Mutating an antibody Fv against an IS110 family transposase

The target was a bacterial IS110 family transposase: MIENLKTIPGVSSKTIAAVISECGDLSRFKTPIKFIGYLGLFPTENSSGNSKSTGHLSKRGSSLAKHALYMASVSCLLHNKELKQYYDTKKSQGKSKQEGIIAVARKLATIIYSIFRYNTPYDPSRVFSKS

The starting antibody Fv, numbered sequentially along each of its heavy (H:) and light (L:) chains, was: VH: EVQLVQSGAEVKKPGASVKVSCKASGYTIADYMMYWVRQAPGQGLEWIGEISGKFRYTNFNEKFKSRATLTVDTSTSTAYLELSSLRSEDTAVYYCARFGYDYYWGQGTLVTVSS VL: DIQMTQSPSSLSASVGDRVTITCKASQNIGSYLAWFQQKPGKAPKGLIRSAKYLESGVPSRFSGSGSGTDFTLTISSLQPEDFATYYCQQDTILYVTFGQGTKVEIK

The two are predicted to dock like this:
């Protein structure tokens, strides 16, 4: 399981340790979206007017993991060509650097969740061909 | 309605430190990267570094890395640049800026380093 | 370390002229280039992000083009308020670098 997470280019053992120590058994999250929300990777107040259902999920235990995933996302932009291409797509849509890195962080969290939950190594053909 | 308002001009002696503040209004300061840029008299723009308060991320121009500290205080919506071990060549106008979907700049803070 | 070189360093032009400023990166930066305008005694103002996207409130006479290493800012019909210094800026992943500036002066 941890060995499968190490197969993600740009993700270190330190990143994996931070995520697991803060989040525990990732299979307790029913969906990757729940995991991403737990990490605090969605905006707390993002809408330009319609914020009734503010999706501010509790970010109580995610400060170390949030930092680690952001740093891992920066590392992935240097060392993971699929995630770099995903970032480039976000930038071509007019996103800022930080918005692009956060988008990569959400994608990376989805990848980490899937690898953990299904105990499979990183497979970019499955992650990116669906989009 | 987004505004970045910086602290006033400073005069410092060589070897001292300076702390420039940048108060953000019209948005949540932690949701955006804050950039720091300086401009020596008659010179171009020089990037100092950047900070994301939300993600506790900092990144610096190597030239400043050993002397610069960036912080964000979300309770006061204020970003800070502290530059230590000042030299005469640090005399410049210092800007905070939010780069992103739109660009916003503070009004600048003149820091003069002289004996 | 990514160096940004602007050409020319200065130019003189008349109102109504078409002005072209170039910016060359020392290595491929994709489309990660911005243009800024600065008038004396003022903070810079953003013009263009991501090589070609016009910032809010920027007149349509400004346009940007290019990718990779060669980038261009064009002012299709120069106006009196356009006399300023223009900077390109790259913001890839690890470094932010500015060009040395191009001063646009009245002829």
């Amino acid at each position: 399981m941890i060995e499968n997470l190490k197969t993600i280019p740009g993700v270190s053992s330190k990143t994996i340790a931070a995520v697991i120590s803060e989040c525990g058994d990732l299979s307790r999250f029913k969906t990757p979206i729940k995991f991403i929300g737990y990490l605090g990777l969605f905006p707390t107040e993002n809408s330009s007017g319609n914020s009734k259902s503010t999706g501010h999920l509790s970010k109580r235990g995610s400060s170390l993991a949030k930092h680690a995933l952001y740093m891992a996302s920066v590392s992935c932009l240097l060392h993971n060509k699929e995630l770099k291409q995903y970032y480039d797509t976000k930038k071509s849509q007019g996103k800022s650097k930080q918005e692009g890195i956060i988008a990569v962080a959400r994608k990376l969290a989805t990848i980490i969740y899937s690898i953990f939950r299904y105990n499979t190594p990183y497979d970019p053909s499955r992650v990116f061909s669906k989009s | 309605e987004v505004q970045l308002v910086q602290s006033g001009a400073e005069v410092k002696k060589p070897g001292a430190s300076v702390k420039v503040s940048c108060k953000a209004s019209g948005y949540t300061i932690a949701d955006y990267m804050m950039y720091w840029v300086r401009q020596a008299p008659g010179q171009g723009l020089e990037w100092i570094g950047e900070i994301s308060g939300k993600f506790r991320y900092t990144n610096f121009n190597e030239k400043f890395k050993s002397r610069a500290t960036l912080t964000v205080d979300t309770s006061t919506s204020t970003a800070y640049l502290e530059l230590s071990s000042l030299r005469s060549e640090d005399t410049a106008v210092y800007y905070c800026a939010r780069f992103g979907y739109d660009y916003y700049w503070g009004q600048g803070t003149l820091v003069t380093v002289s004996s | 370390d990514i160096q940004m070189t602007q050409s020319p360093s200065s130019l003189s032009a008349s109102v109504g002229d078409r002005v072209t400023i170039t910016c060359k990166a020392s290595q491929n930066i994709g489309s990660y280039l911005a243009w800024f305008q600065q008038k004396p005694g003022k903070a810079p103002k953003g013009l263009i992000r991501s090589a070609k996207y016009l910032e809010s409130g920027v007149p349509s006479r400004f346009s940007g083009s290019g990718s990779g290493t060669d980038f261009t800012l064009t002012i299709s019909s120069l106006q009196p308020e356009d006399f300023a210094t223009y900077y390109c800026q790259q913001d890839t992943i690890l470094y932010v670098t500015f060009g040395q500036g191009t001063k646009v002066e009245i002829k």

All structures and all effects of mutations were computed predictions, not measurements.

1. Phenylalanine in place of H:Tyr32, with tryptophan in place of L:Ser50, was predicted to be beneficial for binding. The tyrosine had only grazed target Gln98, whereas phenylalanine rested against Ser96. The small serine had scarcely reached target Lys91, whereas tryptophan lay across Asp88, Lys91 and Ser92. This added packing may have outweighed the packing lost between L:Asp91 and target Lys97. The mutant became the parent, the design on which further mutations were made.

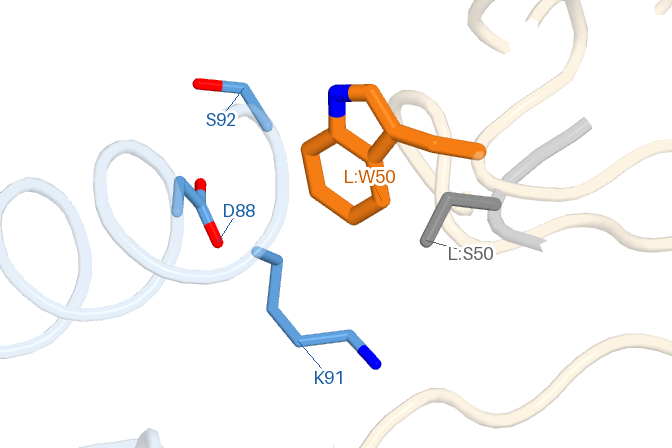
Tryptophan in place of L:Ser50, with the old side chain gray, the new one orange, and target Asp88, Lys91 and Ser92 blue. Each close-up shows one of several predicted models, with close polar atoms joined by dashes; the discussion ignores those that don't recur across predictions.

2. Versus the parent, a mutant with phenylalanine in place of L:Tyr53 and arginine in place of L:Leu94 was predicted to bind far worse. The tyrosine had brushed target Ser92, and the leucine had made a hydrophobic contact with Leu78. The mutant could not be placed reliably on the target, leaving the cause unclear. The parent was kept.

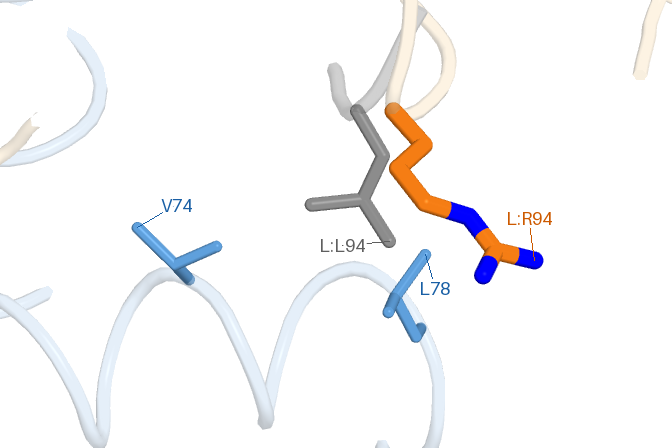
Arginine in place of L:Leu94, overlaid on the parent's pose near target Val74 and Leu78.

3. Given leucine in place of H:Phe32, tyrosine in place of H:Ser52, glutamine in place of H:Arg56 and tyrosine in place of L:Leu94, the binder was expected to bind far worse. The original residues had touched target Ser96, Gln98, Ser63 with His67, and Leu78, respectively. A bulky ring might have disrupted the hydrogen bond from H:Ser52 to Gln98, but no dependable complex emerged to show this. The mutant was discarded.

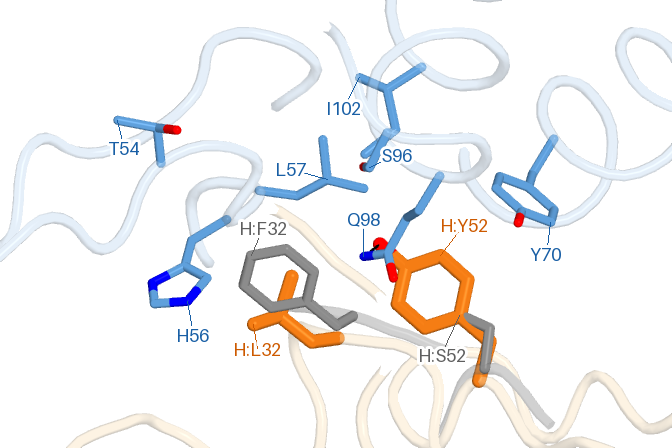
Tyrosine in place of H:Ser52 and leucine in place of H:Phe32, with target Tyr70, Ser96, Gln98 and Ile102.

4. Asparagine in place of H:Thr28, serine in place of H:Ala30, isoleucine in place of H:Tyr35 and arginine in place of H:Ser52 were together predicted to be highly detrimental. In the parent, H:Ala30 and H:Ser52 both hydrogen-bonded to target Gln98, the former through backbone. The mutant's placement was uncertain, though another large residue at H:52 again suggested crowding. None of these mutations was retained.

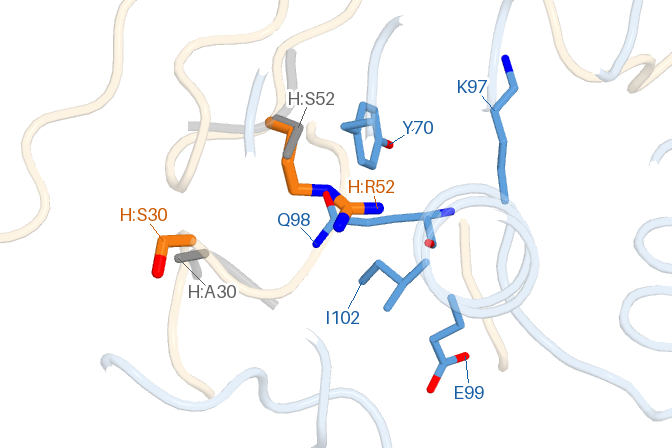
Arginine in place of H:Ser52 and serine in place of H:Ala30, overlaid on the parent's pose near target Tyr70, Lys97 and Gln98.

5. Compared with the parent, a mutant with arginine in place of H:Lys54, serine in place of H:Tyr101, phenylalanine in place of L:Tyr53 and valine in place of L:Ile93 was predicted to bind better. Arginine lightly touched target Thr44 and Ile102, where lysine had no lasting contact. H:Ser101 traded the tyrosine's contacts with target Glu99 for packing and a backbone-to-backbone hydrogen bond with Gly94. Valine kept target Leu77 and Lys97 but lost Tyr87, while L:Phe53 still skimmed Ser92. No single mutation could be credited, and all four were carried forward.

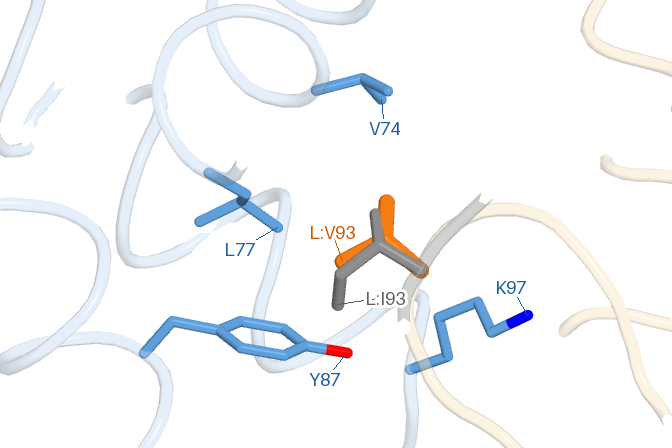
Valine in place of L:Ile93, with target Val74, Leu77, Tyr87 and Lys97.

6. With glutamate in place of H:Gly53 and arginine in place of L:Leu94, the binder was expected to bind far worse. Neither residue at H:53 engaged the target, and arginine gave up the leucine's contact with target Leu78. The binder also shifted, losing packing against target Ser96 and Asp88 and a backbone hydrogen bond to Lys97. These scattered losses plausibly explained the decline, and the parent stayed.

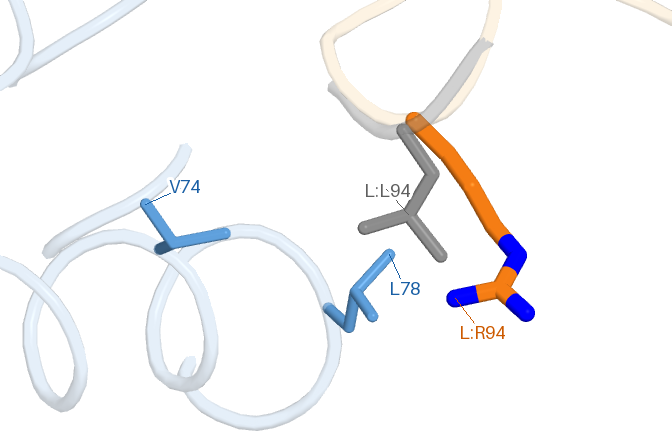
Arginine in place of L:Leu94, with target Val74 and Leu78.

7. Tyrosine in place of H:Phe32, threonine in place of H:Ser52, aspartate in place of H:Gly100 and tyrosine in place of L:Phe53 were computed to be strongly detrimental as a set. The glycine had sat just against target Gly94 and Ser96, and the serine had bonded to Gln98. Either site may have lacked room for more atoms, but without a trustworthy pose this remained a guess. The set was dropped.

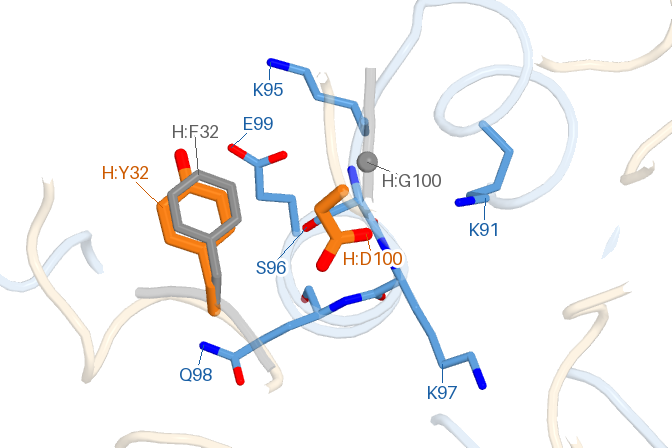
Aspartate in place of H:Gly100 and tyrosine in place of H:Phe32, overlaid on the parent's pose near target Lys95, Ser96, Gln98 and Glu99.

8. Against the parent, glutamate in place of H:Gly53 with serine in place of L:Trp50 gave better predicted binding. Position H:53 still made no stable contact, while serine exchanged the tryptophan's broad packing for a hydrogen bond to the backbone of target Lys91. The binder moved, gaining hydrogen bonds from L:Tyr32 to target Lys84, L:Arg49 to Gly94 and H:Met33 to Gln98. These perhaps outweighed the loss of the H:Ala30 bond and of some packing against target Ser96 and Lys97. This mutant became the parent.

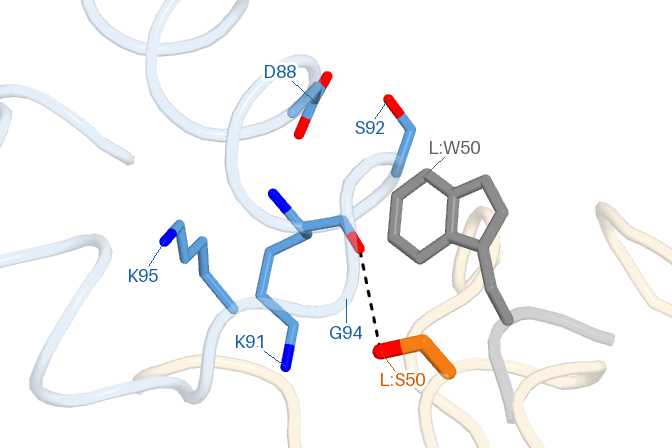
Serine in place of L:Trp50, with target Asp88, Lys91, Ser92 and Gly94.

9. Given histidine in place of H:Met33, tyrosine in place of H:Arg54, methionine in place of H:Tyr57 and tryptophan in place of L:Tyr32, the binder was expected to bind about as well as before. H:Tyr54 removed a positive charge beside target Lys66 and nestled against Leu41, Thr44, Lys66 and Ile102, while histidine added packing against Gln98. However, methionine lost target Met71, and tryptophan lacked the hydrogen bonds to Lys84 and Asp88. Gains and losses may have cancelled, and the parent was kept.

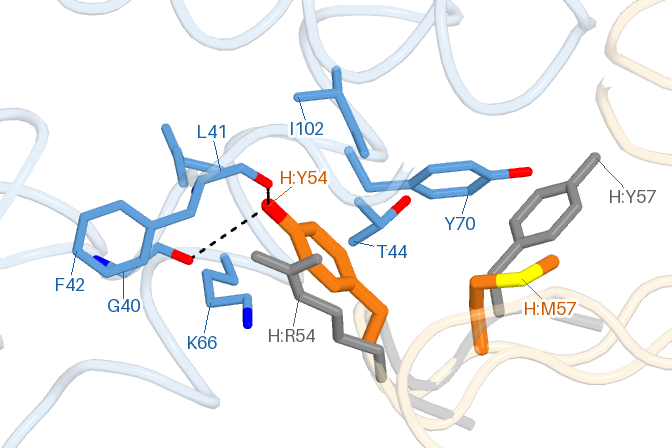
Tyrosine in place of H:Arg54 and methionine in place of H:Tyr57, with target Leu41, Thr44, Lys66, Tyr70 and Ile102.

10. For binding to the target, tyrosine in place of H:Arg56 with phenylalanine in place of L:Ser50 was predicted to be detrimental. The backbone hydrogen bond between H:56 and target His67 disappeared. Phenylalanine covered target Asp88, Lys91 and Ser92 as tryptophan once had, but the serine's hydrogen bond went, and the shifted binder lost contacts from L:Arg49 to Gly94 and from L:Phe53 to Gln93 and Gly94. The new packing apparently did not compensate, and neither mutation was kept.

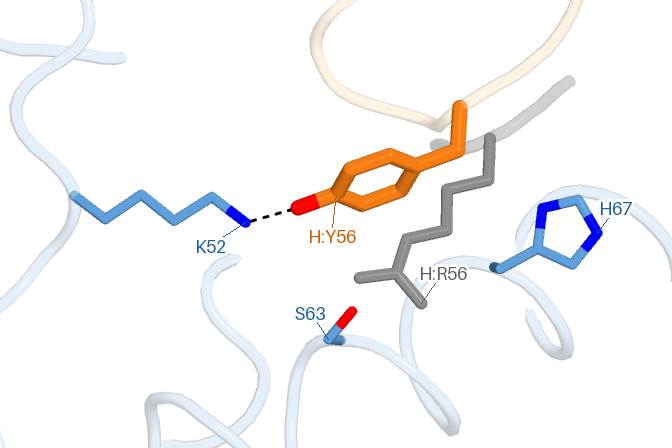
Tyrosine in place of H:Arg56, with target Lys52, Ser63 and His67.

11. Versus the parent, a mutant with isoleucine in place of H:Arg54 and tyrosine in place of L:Val93 was modelled as binding far worse. Isoleucine's nonpolar side chain could not replace the arginine's hydrogen bond to the backbone of target Gly40. Tyrosine kept target Leu77, lost Val74 and Tyr87, and bonded to Lys84 as L:Tyr32 lost its own bond there. The ring may have fitted this hydrophobic patch poorly. The parent remained.

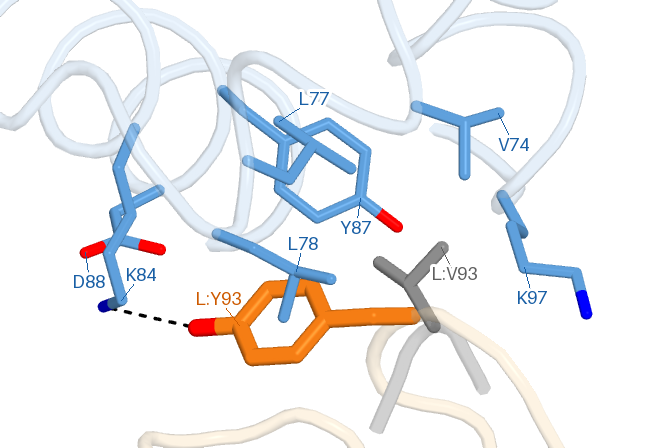
Tyrosine in place of L:Val93, with target Val74, Leu77, Lys84 and Tyr87.

12. With tyrosine in place of L:Gly30 and arginine in place of L:Leu94, the binder was expected to bind better. Tyrosine leaned on target Lys84, where glycine had offered no steady contact, and L:Val93 gained packing against Lys97. Arginine this time preserved the contact with target Leu78, presumably through its hydrocarbon stem. Its presence in two much poorer mutants suggested that its effect depended on the surrounding sequence. Both mutations entered the parent.

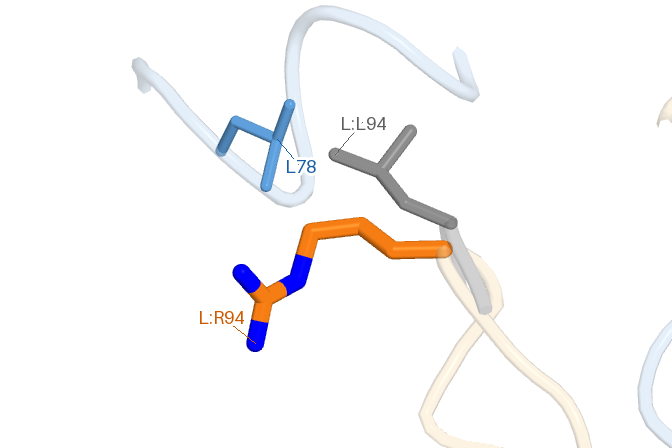
Arginine in place of L:Leu94, with target Leu78.

13. Tyrosine in place of H:Phe32, with serine in place of L:Thr92, was predicted to be roughly neutral for binding. The aromatic ring switched from target Thr44 to neighbouring Glu45, and neither residue at L:92 held a contact. These conservative mutations seemed merely to exchange one contact for another, and the parent was unchanged.

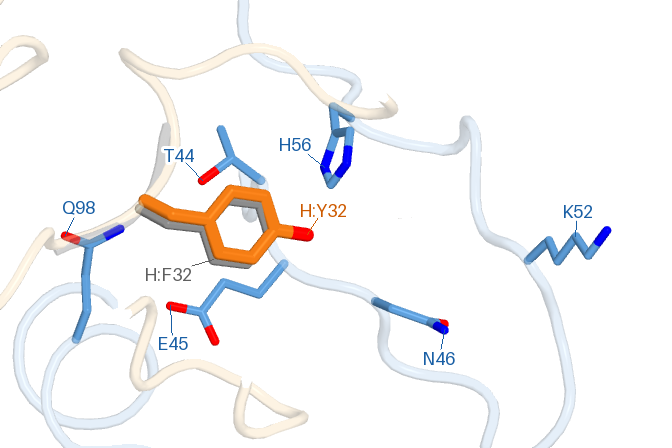
Tyrosine in place of H:Phe32, with target Thr44, Glu45 and Gln98.

14. Relative to the parent, serine in place of H:Tyr57, asparagine in place of H:Ser101, arginine in place of L:Tyr32 and lysine in place of L:Arg94 gave far worse predicted binding. In an altered pose, L:Arg32 formed a salt bridge with target Asp88, but brought positive charge near Lys84 and lost the ring's packing against Tyr87 and Lys91. H:Ser57 lost target Met71, and L:Lys94 lost Leu78. The asparagine's new contacts with target Glu45 apparently could not offset this, and the mutant was set aside.

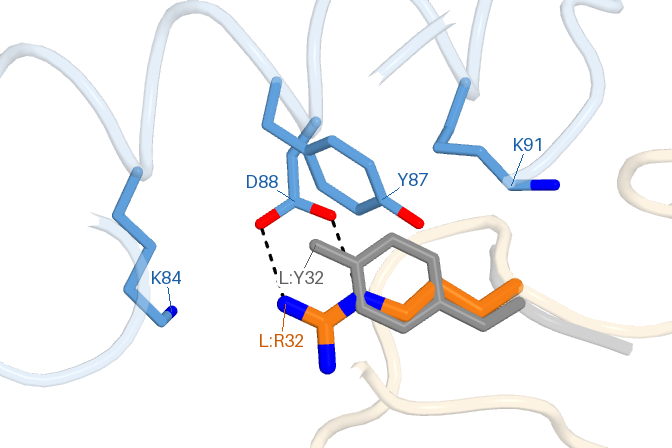
Arginine in place of L:Tyr32, with target Lys84, Tyr87, Asp88 and Lys91.

15. Given glutamine in place of H:Gly26, tyrosine in place of H:Phe55, leucine in place of H:Tyr57 and lysine in place of L:Tyr32, the binder was expected to bind far worse. The glycine had made no stable contact, but H:Phe55 had lain against target Lys66, Tyr70 and Ile102, H:Tyr57 against Tyr70 and Met71, and L:Tyr32 against Tyr87 and Lys91. Changing these rings together probably disturbed central packing, although no reliable complex was obtained. The parent was retained.

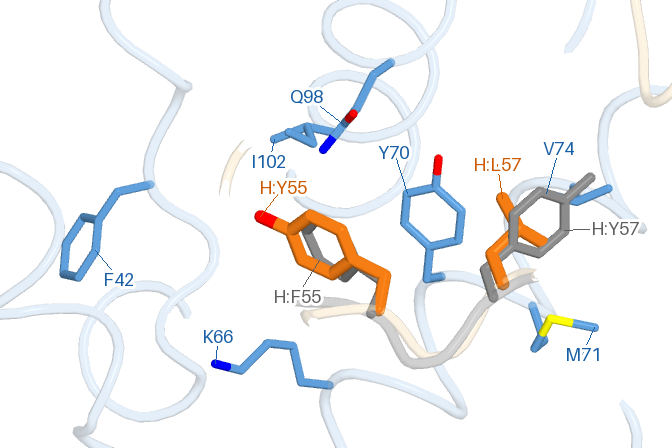
Tyrosine in place of H:Phe55 and leucine in place of H:Tyr57, overlaid on the parent's pose near target Lys66, Tyr70, Met71 and Ile102.

The best design was mutant 12, which had a confidently modelled interface and was predicted to bind far better than the start. It carried H:Phe32, H:Glu53, H:Arg54, H:Ser101, L:Tyr30, L:Phe53, L:Val93 and L:Arg94, with L:50 back at serine. Its sequence was: VH: EVQLVQSGAEVKKPGASVKVSCKASGYTIADFMMYWVRQAPGQGLEWIGEISERFRYTNFNEKFKSRATLTVDTSTSTAYLELSSLRSEDTAVYYCARFGSDYYWGQGTLVTVSS VL: DIQMTQSPSSLSASVGDRVTITCKASQNIYSYLAWFQQKPGKAPKGLIRSAKFLESGVPSRFSGSGSGTDFTLTISSLQPEDFATYYCQQDTVRYVTFGQGTKVEIK

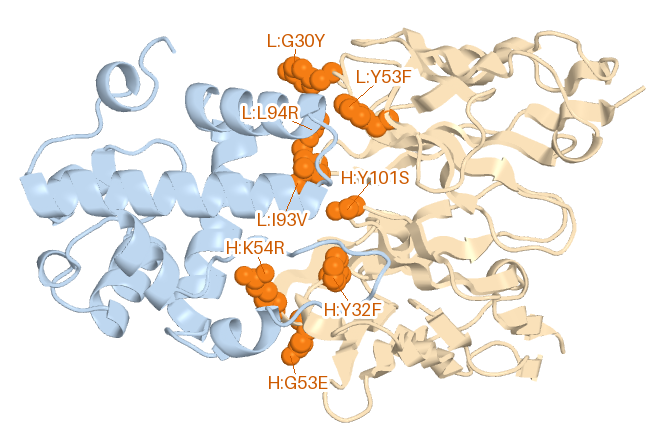
The final complex, with the target pale blue, the binder pale orange and side chains that differ from the start as orange spheres.

Overall, the predictions favored aromatic rings against the target's helices: H:Phe55 and H:Tyr57 around Tyr70, and L:Tyr32 on Tyr87 and Lys91, hydrogen-bonding to Lys84 and Asp88. Acidic H:Glu50 and L:Asp91, never varied, paired with target Lys97, while H:Asp31 and H:Met33 held Gln98 through backbone hydrogen bonds. The favored design also placed a compact hydrophobic residue at L:93 against target Val74 and Leu77, a ring at L:30 against Lys84, and a side chain at L:94 able to rest on Leu78. Polar residues at H:54, L:49 and L:50 bonded to the target's backbone.

Because mutations always came in groups, the warnings were inferences too. The predictions favored avoiding anything larger than serine at H:52, a bulky ring at L:93, a positive charge at L:32, and a residue at H:54 unable to hydrogen-bond.